User: What chemical problem does this site on Kazachstania adenine phosphoribosyltransferase pose for an 87-residue minibinder?

Target: MSIEANAIELKNALNKYPNFPKEGILFEDFLPIFTKPELFQKLIDCFKMHLQEKFGDKKIDFVVGLESRGFLFGPTLALALDAGFVPIRKIGKLPGECVKATYEKEYGVDEFEMQKNAIPKNANVVIVDDIIATGGSAEAAGNLIQQVGANILEFDFVMELDFLHGRDKLQAPTFTLLKDQTEALKN

Starting binder: QEYEEIKVKNDSEKELYREALKRYRKFAKKYGLSEDDIQFYPSNIPNLKGIKMGDYVIFFLFGKNSITIYIVPDEEADEFLKKLKSQ

Folding the sequences together gives this model.
Amino acid sequence: MSIEANAIELKNALNKYPNFPKEGILFEDFLPIFTKPELFQKLIDCFKMHLQEKFGDKKIDFVVGLESRGFLFGPTLALALDAGFVPIRKIGKLPGECVKATYEKEYGVDEFEMQKNAIPKNANVVIVDDIIATGGSAEAAGNLIQQVGANILEFDFVMELDFLHGRDKLQAPTFTLLKDQTEALKN
Amino acid sequence: QEYEEIKVKNDSEKELYREALKRYRKFAKKYGLSEDDIQFYPSNIPNLKGIKMGDYVIFFLFGKNSITIYIVPDEEADEFLKKLKSQ
Repeated sequence: MSIEANAIELKNALNKYPNFPKEGILFEDFLPIFTKPELFQKLIDCFKMHLQEKFGDKKIDFVVGLESRGFLFGPTLALALDAGFVPIRKIGKLPGECVKATYEKEYGVDEFEMQKNAIPKNANVVIVDDIIATGGSAEAAGNLIQQVGANILEFDFVMELDFLHGRDKLQAPTFTLLKDQTEALKN
Repeated sequence: QEYEEIKVKNDSEKELYREALKRYRKFAKKYGLSEDDIQFYPSNIPNLKGIKMGDYVIFFLFGKNSITIYIVPDEEADEFLKKLKSQ
């Protein structure tokens, strides 16, 4: 019933593909969590319990999910929290008036958008995605929330490639449910 | 031969990681690789971390004052690891 116990079970579901595609390799595929309702429920319960424990009396007004794998669980988490869901998409995919965020890369920019009036000023939001790597897309999502004057309580991820240090540039604290990927096949 | 190798050296750990990440992002763009499909690619070699992106596996070998980045076609990653183990 603890967050730790549920995270171990979820991690074991990922371990159902040992030696795939090759011997000695552990392939961590996120998809099996969603195809089994009991695992999907445990995933949602873990994030819900974490957020309720950490933020207690604060109302979480919205869950903001990044295209496209944040859409897999963001809406369900929003309902579990009695919160709204707002998607962030790459430029040109949302109707109506949007705010945009760019960030400079060495050789160009990436652009993301969110509908301007989806989130009112001073709302409390949690930004979600499945995996954080270098953190570029998550940072852009945080920028969009700041543009509309809302408060980022936390960034929540299922998995993290921690050796890429992506969390270091994010505008709010991060929580990653399944932290142990780096040592999965240590023989 | 079938891979690209970039070695980054710096006495500052913070600058070492900053430079290595910069080189990684440059190659990701050069090969059209997206973090949307990124996967962890573990190995049994100490201090070696791998990620799979599209048709490539990118390995990071962490040394004392260095990070070596290998960009390896996915189909050649196993042979690469064998060669790296044998030195």

Expert: The site mixes hydrophobic side chains with polar and charged groups, many on loops. A binder has to cover the greasy surfaces while compensating any polar groups it takes out of water. All structures and binding effects here are computed, not measured.

User: Each design makes substitutions in the parent sequence, the best binder so far. Would you expect K29R with D37H to destabilise the complex?

Expert: No, predicted stability stays about the same. In the binder's first helix, K29 grazes target Y107, whereas R29 rests against target E106. Loop residue 37 loses its faint contact with target R69, and the pose shifts. Neither substitution is kept.

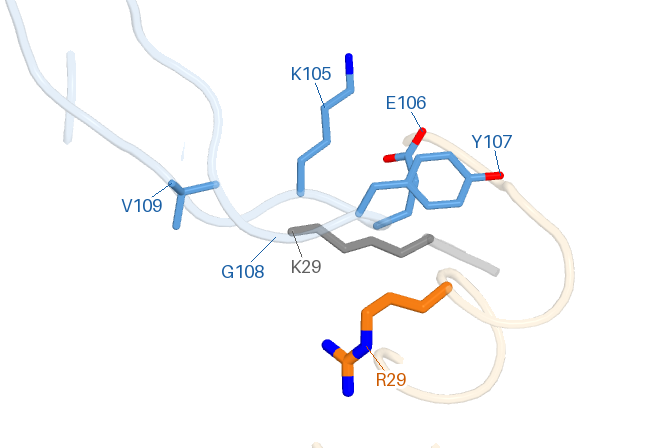
K29R near target E106 and Y107, with the old side chain gray, the new one orange and target residues blue. Throughout, dashed lines are the polar contacts of just the one model drawn; the text counts only contacts that most of the models share.

User: Choose one label for Y41I: beneficial, detrimental, or neutral.

Expert: Neutral, as modelled. The loop tyrosine has no steady partner, while isoleucine meets target L26 and F27. Contacts also appear elsewhere, yet bring no clear advantage, so Y41 stays.

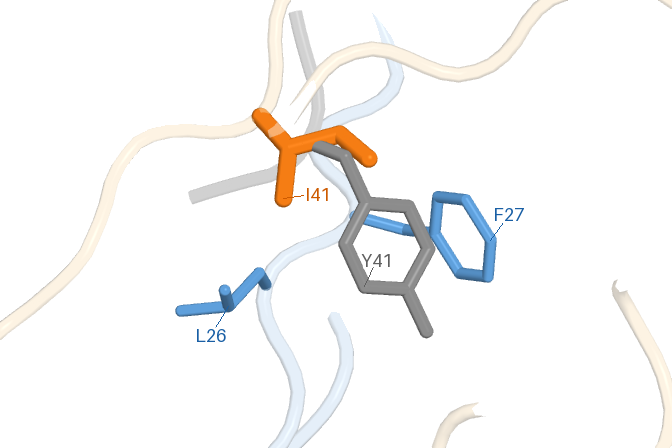
Y41I beside target L26 and F27, with the old binder laid onto the new pose.

User: Is binding worse or better with K22A?

Expert: Neither; predicted binding is essentially unchanged. This first-helix position makes no lasting target contact as lysine or alanine, which may explain the tolerance. The parent sequence stands.

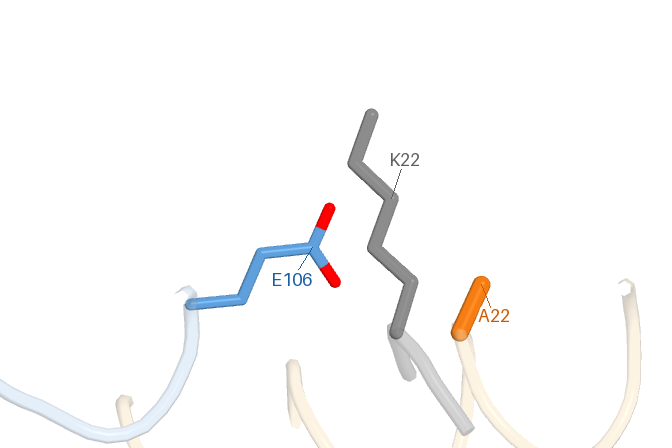
K22A with target E106.

User: Good or bad for binding: D78E?

Expert: Neither good nor bad, by prediction. D78, in the binder's second helix, forms a salt bridge with target K22, which the longer glutamate only brushes. That bridge seems to matter little, and D78 remains.

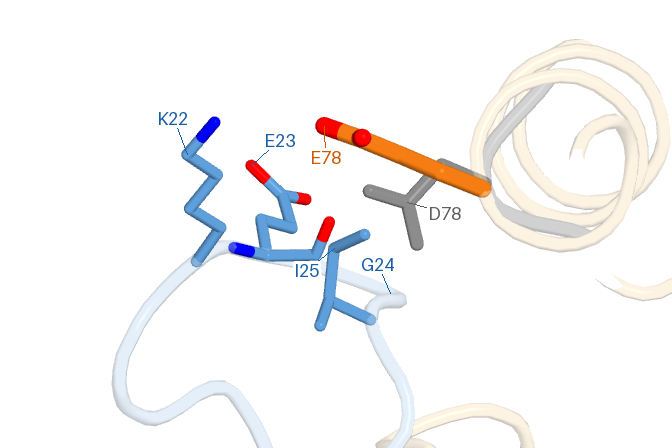
D78E near target K22 and E23, with the old binder superimposed on the new pose.

User: Is binding gained or reduced with F40A?

Expert: Gained, in the prediction. The loop phenylalanine lies against target L161, while alanine only skims target F27, E28 and L161. Binder Y24 and E35 both pick up contact with target E106, so removing the ring may let other parts settle better. F40A joins the parent sequence.

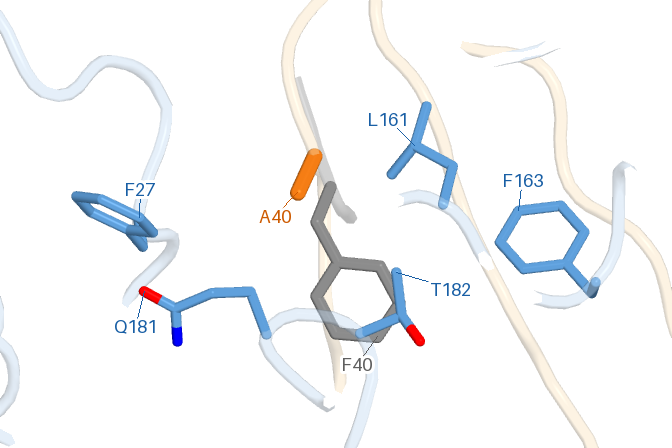
F40A among target F27, L161 and F163.

User: Is Y24F likely to be harmful to binding?

Expert: Yes, it is predicted to be very harmful. Y24, in the first helix, contacts target E106 and T134, but the phenylalanine design has no reliable pose to inspect. Only the hydroxyl is removed, suggesting that it suits these polar neighbours. Y24 stays.

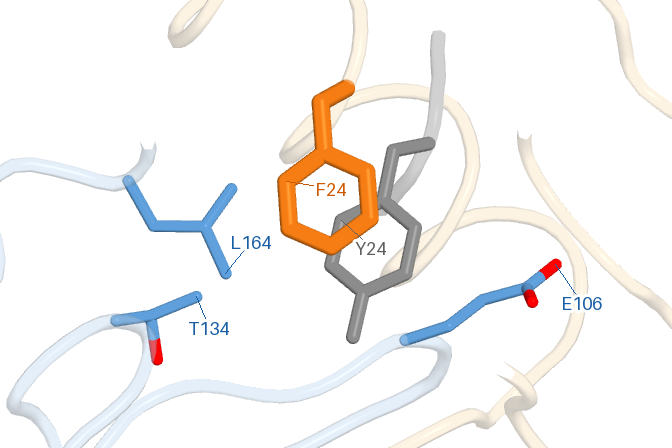
Y24F with target E106, T134 and L164.

User: Would you expect F60Y to destabilise the complex?

Expert: Yes, the modelled complex is greatly destabilised. F60, on the third strand, sits against target F163, and with tyrosine the binder cannot be placed with confidence. Burying a hydroxyl at this hydrophobic contact may be costly. F60 is retained.

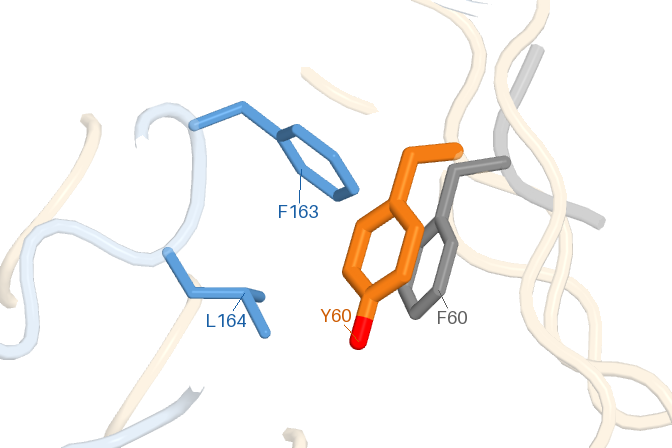
F60Y beside target F163 and L164.

User: Is K49Q beneficial, detrimental, or neutral?

Expert: Detrimental, by prediction. On the second strand, K49 reaches target F163 and T182, while glutamine keeps only F163. Lysine's length or charge probably helps, and it stays.

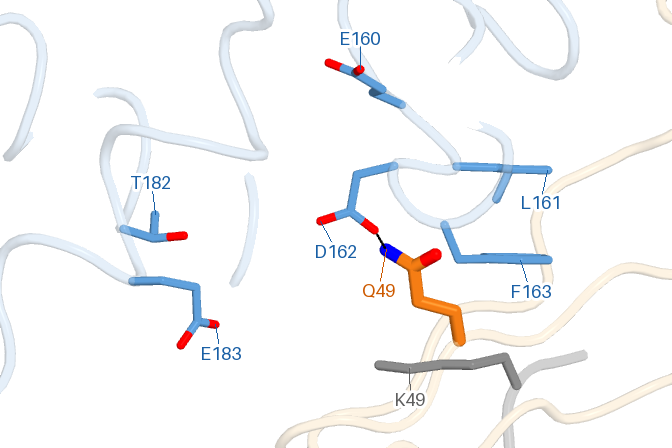
K49Q near target D162, F163 and T182.

User: Is binding worse or better with Y17L and A20M together?

Expert: Much better, as computed. In the first helix, leucine preserves the tyrosine's contact with target H165, and methionine lightly reaches target F163 and L164, where alanine has no steady contact. Binder P42 also gains packing and a backbone hydrogen bond with target Y17, although binder D36 approaches the like-charged target D110. A better hydrophobic fit is plausible, but neither substitution can be credited alone. Both enter the parent sequence.

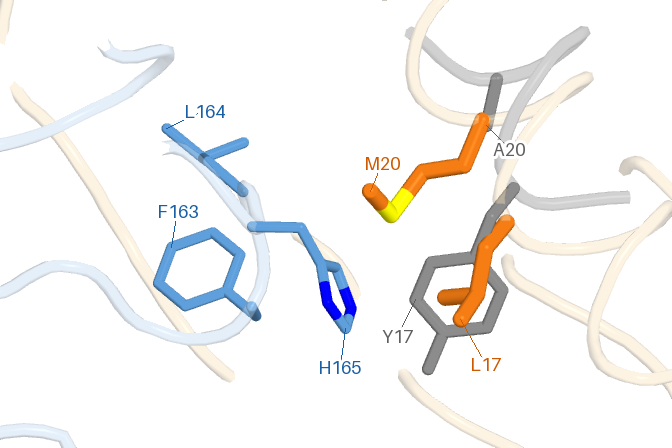
Y17L and A20M with target F163, L164 and H165.

User: Good or bad for binding: P42M?

Expert: Very bad, in the prediction. The loop proline nestles against target Y17, L26, F27 and E28, and its backbone hydrogen-bonds to that tyrosine. Methionine instead makes a backbone hydrogen bond with target L26 and leans on target Q181 and L185, while binder N44 leaves target F20. Proline's rigid ring may hold this loop in shape, and it is kept.

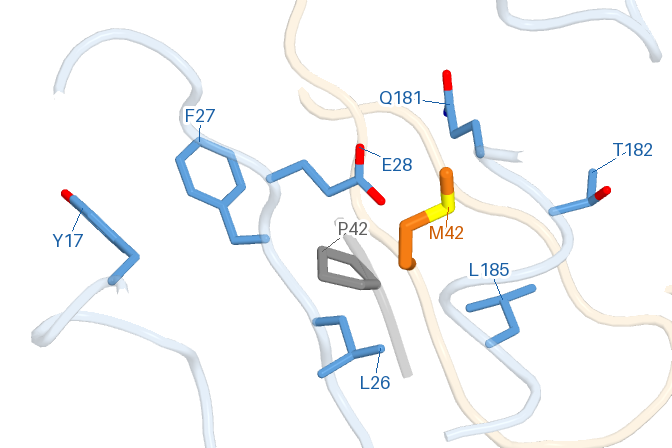
P42M among target Y17, L26, Q181 and L185.

User: Is binding gained or reduced with D37T?

Expert: Reduced, as modelled. This loop position loses its light touch on target R69, but so does histidine in the neutral K29R and D37H design. The likelier cost is that binder P42 parts from target Y17 and F27. D37 stays.

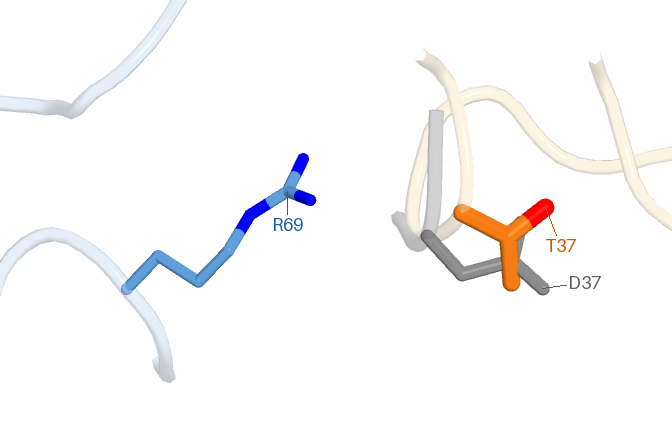
D37T beside target R69.

User: Is S43F with L81R likely to harm binding?

Expert: Yes, a large loss is predicted. Loop residue 43 trades faint contacts with target Y17 and L26 for equally faint ones with T182 and L185. Residue 81, in the second helix, grazes target E23 instead of Y17. Binder P42 and N44 lose target Y17 and F20 respectively, which may be the cost, though the two substitutions cannot be separated. Neither is kept.

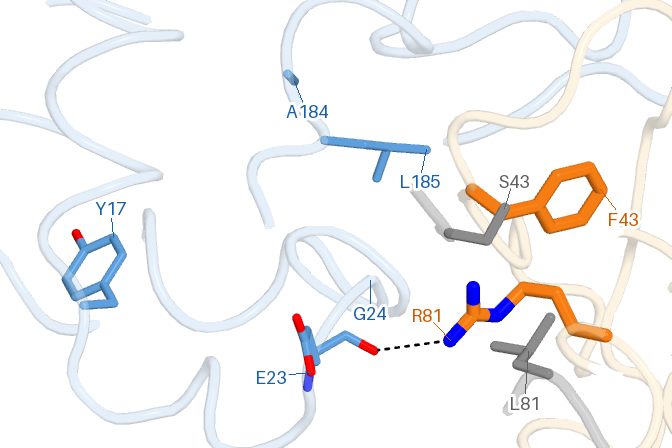
S43F and L81R with target Y17, E23 and L185.

User: Would you expect E35W to destabilise the complex?

Expert: Yes, the computed destabilisation is large. The loop glutamate hydrogen-bonds to target T134, including its backbone. Tryptophan still touches that residue but bonds to target E106 instead. The pose shifts, separating binder L21 from target L164 and binder Y24 from target T134. The new contacts apparently cannot replace the old, so E35 remains.

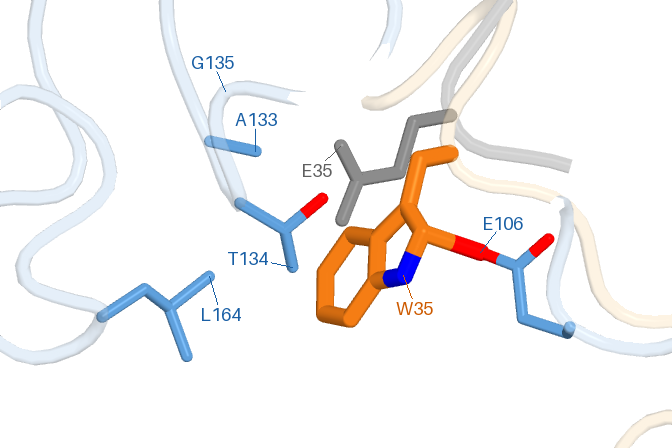
E35W among target E106, A133, T134 and L164.

User: Choose one label for L21V: beneficial, detrimental, or neutral.

Expert: Strongly detrimental, by prediction. Leucine extends from the first helix onto target L164, whereas the shorter valine hardly reaches target L164 or T134. The binder shifts, and its loop loses target Y17 and F20. Leucine's reach seems important, and it stays.

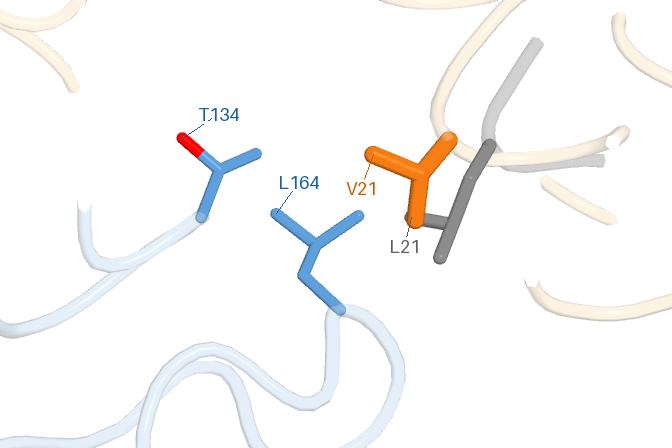
L21V near target T134 and L164.

User: Is binding worse or better with Q39S and I51Y?

Expert: Much worse, as modelled. Loop residue 39 swaps glancing contacts with target E28, D29 and R69 for one with L26. On the second strand, tyrosine keeps isoleucine's contacts with target L161 and F163 and adds a hydrogen bond to target D180. However, the pose moves, and binder P42 loses target Y17 and E28. Tyrosine's bulk could be responsible, but so could the serine. The parent sequence stands.

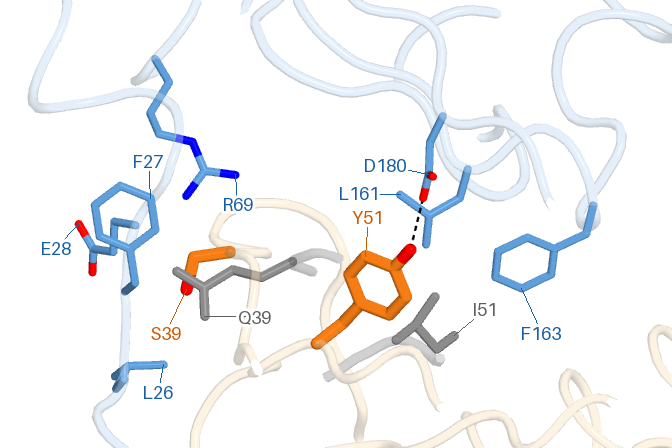
I51Y and Q39S with target L26, R69, L161, F163 and D180.

User: Good or bad for binding: I38V?

Expert: Bad, in the prediction. Valine keeps this loop position's backbone hydrogen bond to target R69 but, being one carbon smaller, loses target L161. The pose shifts and binder P42 leaves target Y17 and F27, suggesting that isoleucine helps seat the loop. I38 is retained.

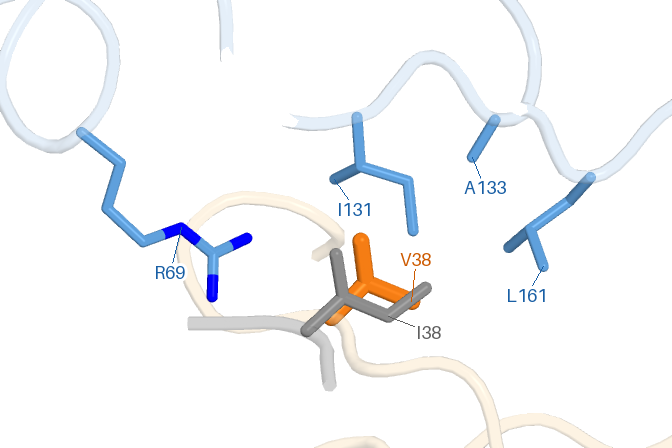
I38V near target R69 and L161.

User: Which design is best overall?

Expert: The one carrying F40A, Y17L and A20M. It is predicted to bind far better than the starting binder, and its interface is modelled with confidence.

Best binder: QEYEEIKVKNDSEKELLREMLKRYRKFAKKYGLSEDDIQAYPSNIPNLKGIKMGDYVIFFLFGKNSITIYIVPDEEADEFLKKLKSQ

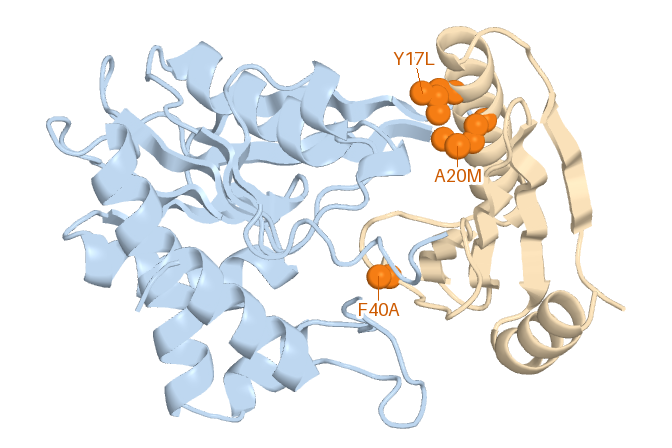
The whole final complex, with the target pale blue, the binder pale orange and the side chains from Y17L, A20M and F40A as orange spheres.

User: What does this target want from a binder?

Expert: The predictions favor well-fitted hydrophobic side chains over target L161, F163 and L164, supplied by binder L21, I38, I51, F60 and F62, with the long K49 alongside. They also favor a small alanine at binder position 40, and L17 paired with M20 near target H165 and L164.

On the polar side, they favor binder E35 hydrogen-bonding to target T134, with Y24 and its hydroxyl nearby. In the binder's loop, they favor proline at 42 against target Y17, a contact that many poorer designs lose.

Binder positions 22, 41 and 78 appear tolerant of the substitutions tried. The predictions argue against shortening binder L21 or I38, adding a hydroxyl to F60, removing one from Y24, or putting bulkier residues in place of E35 or P42. Here, a new contact is not expected to help if it comes with the loss of these established ones.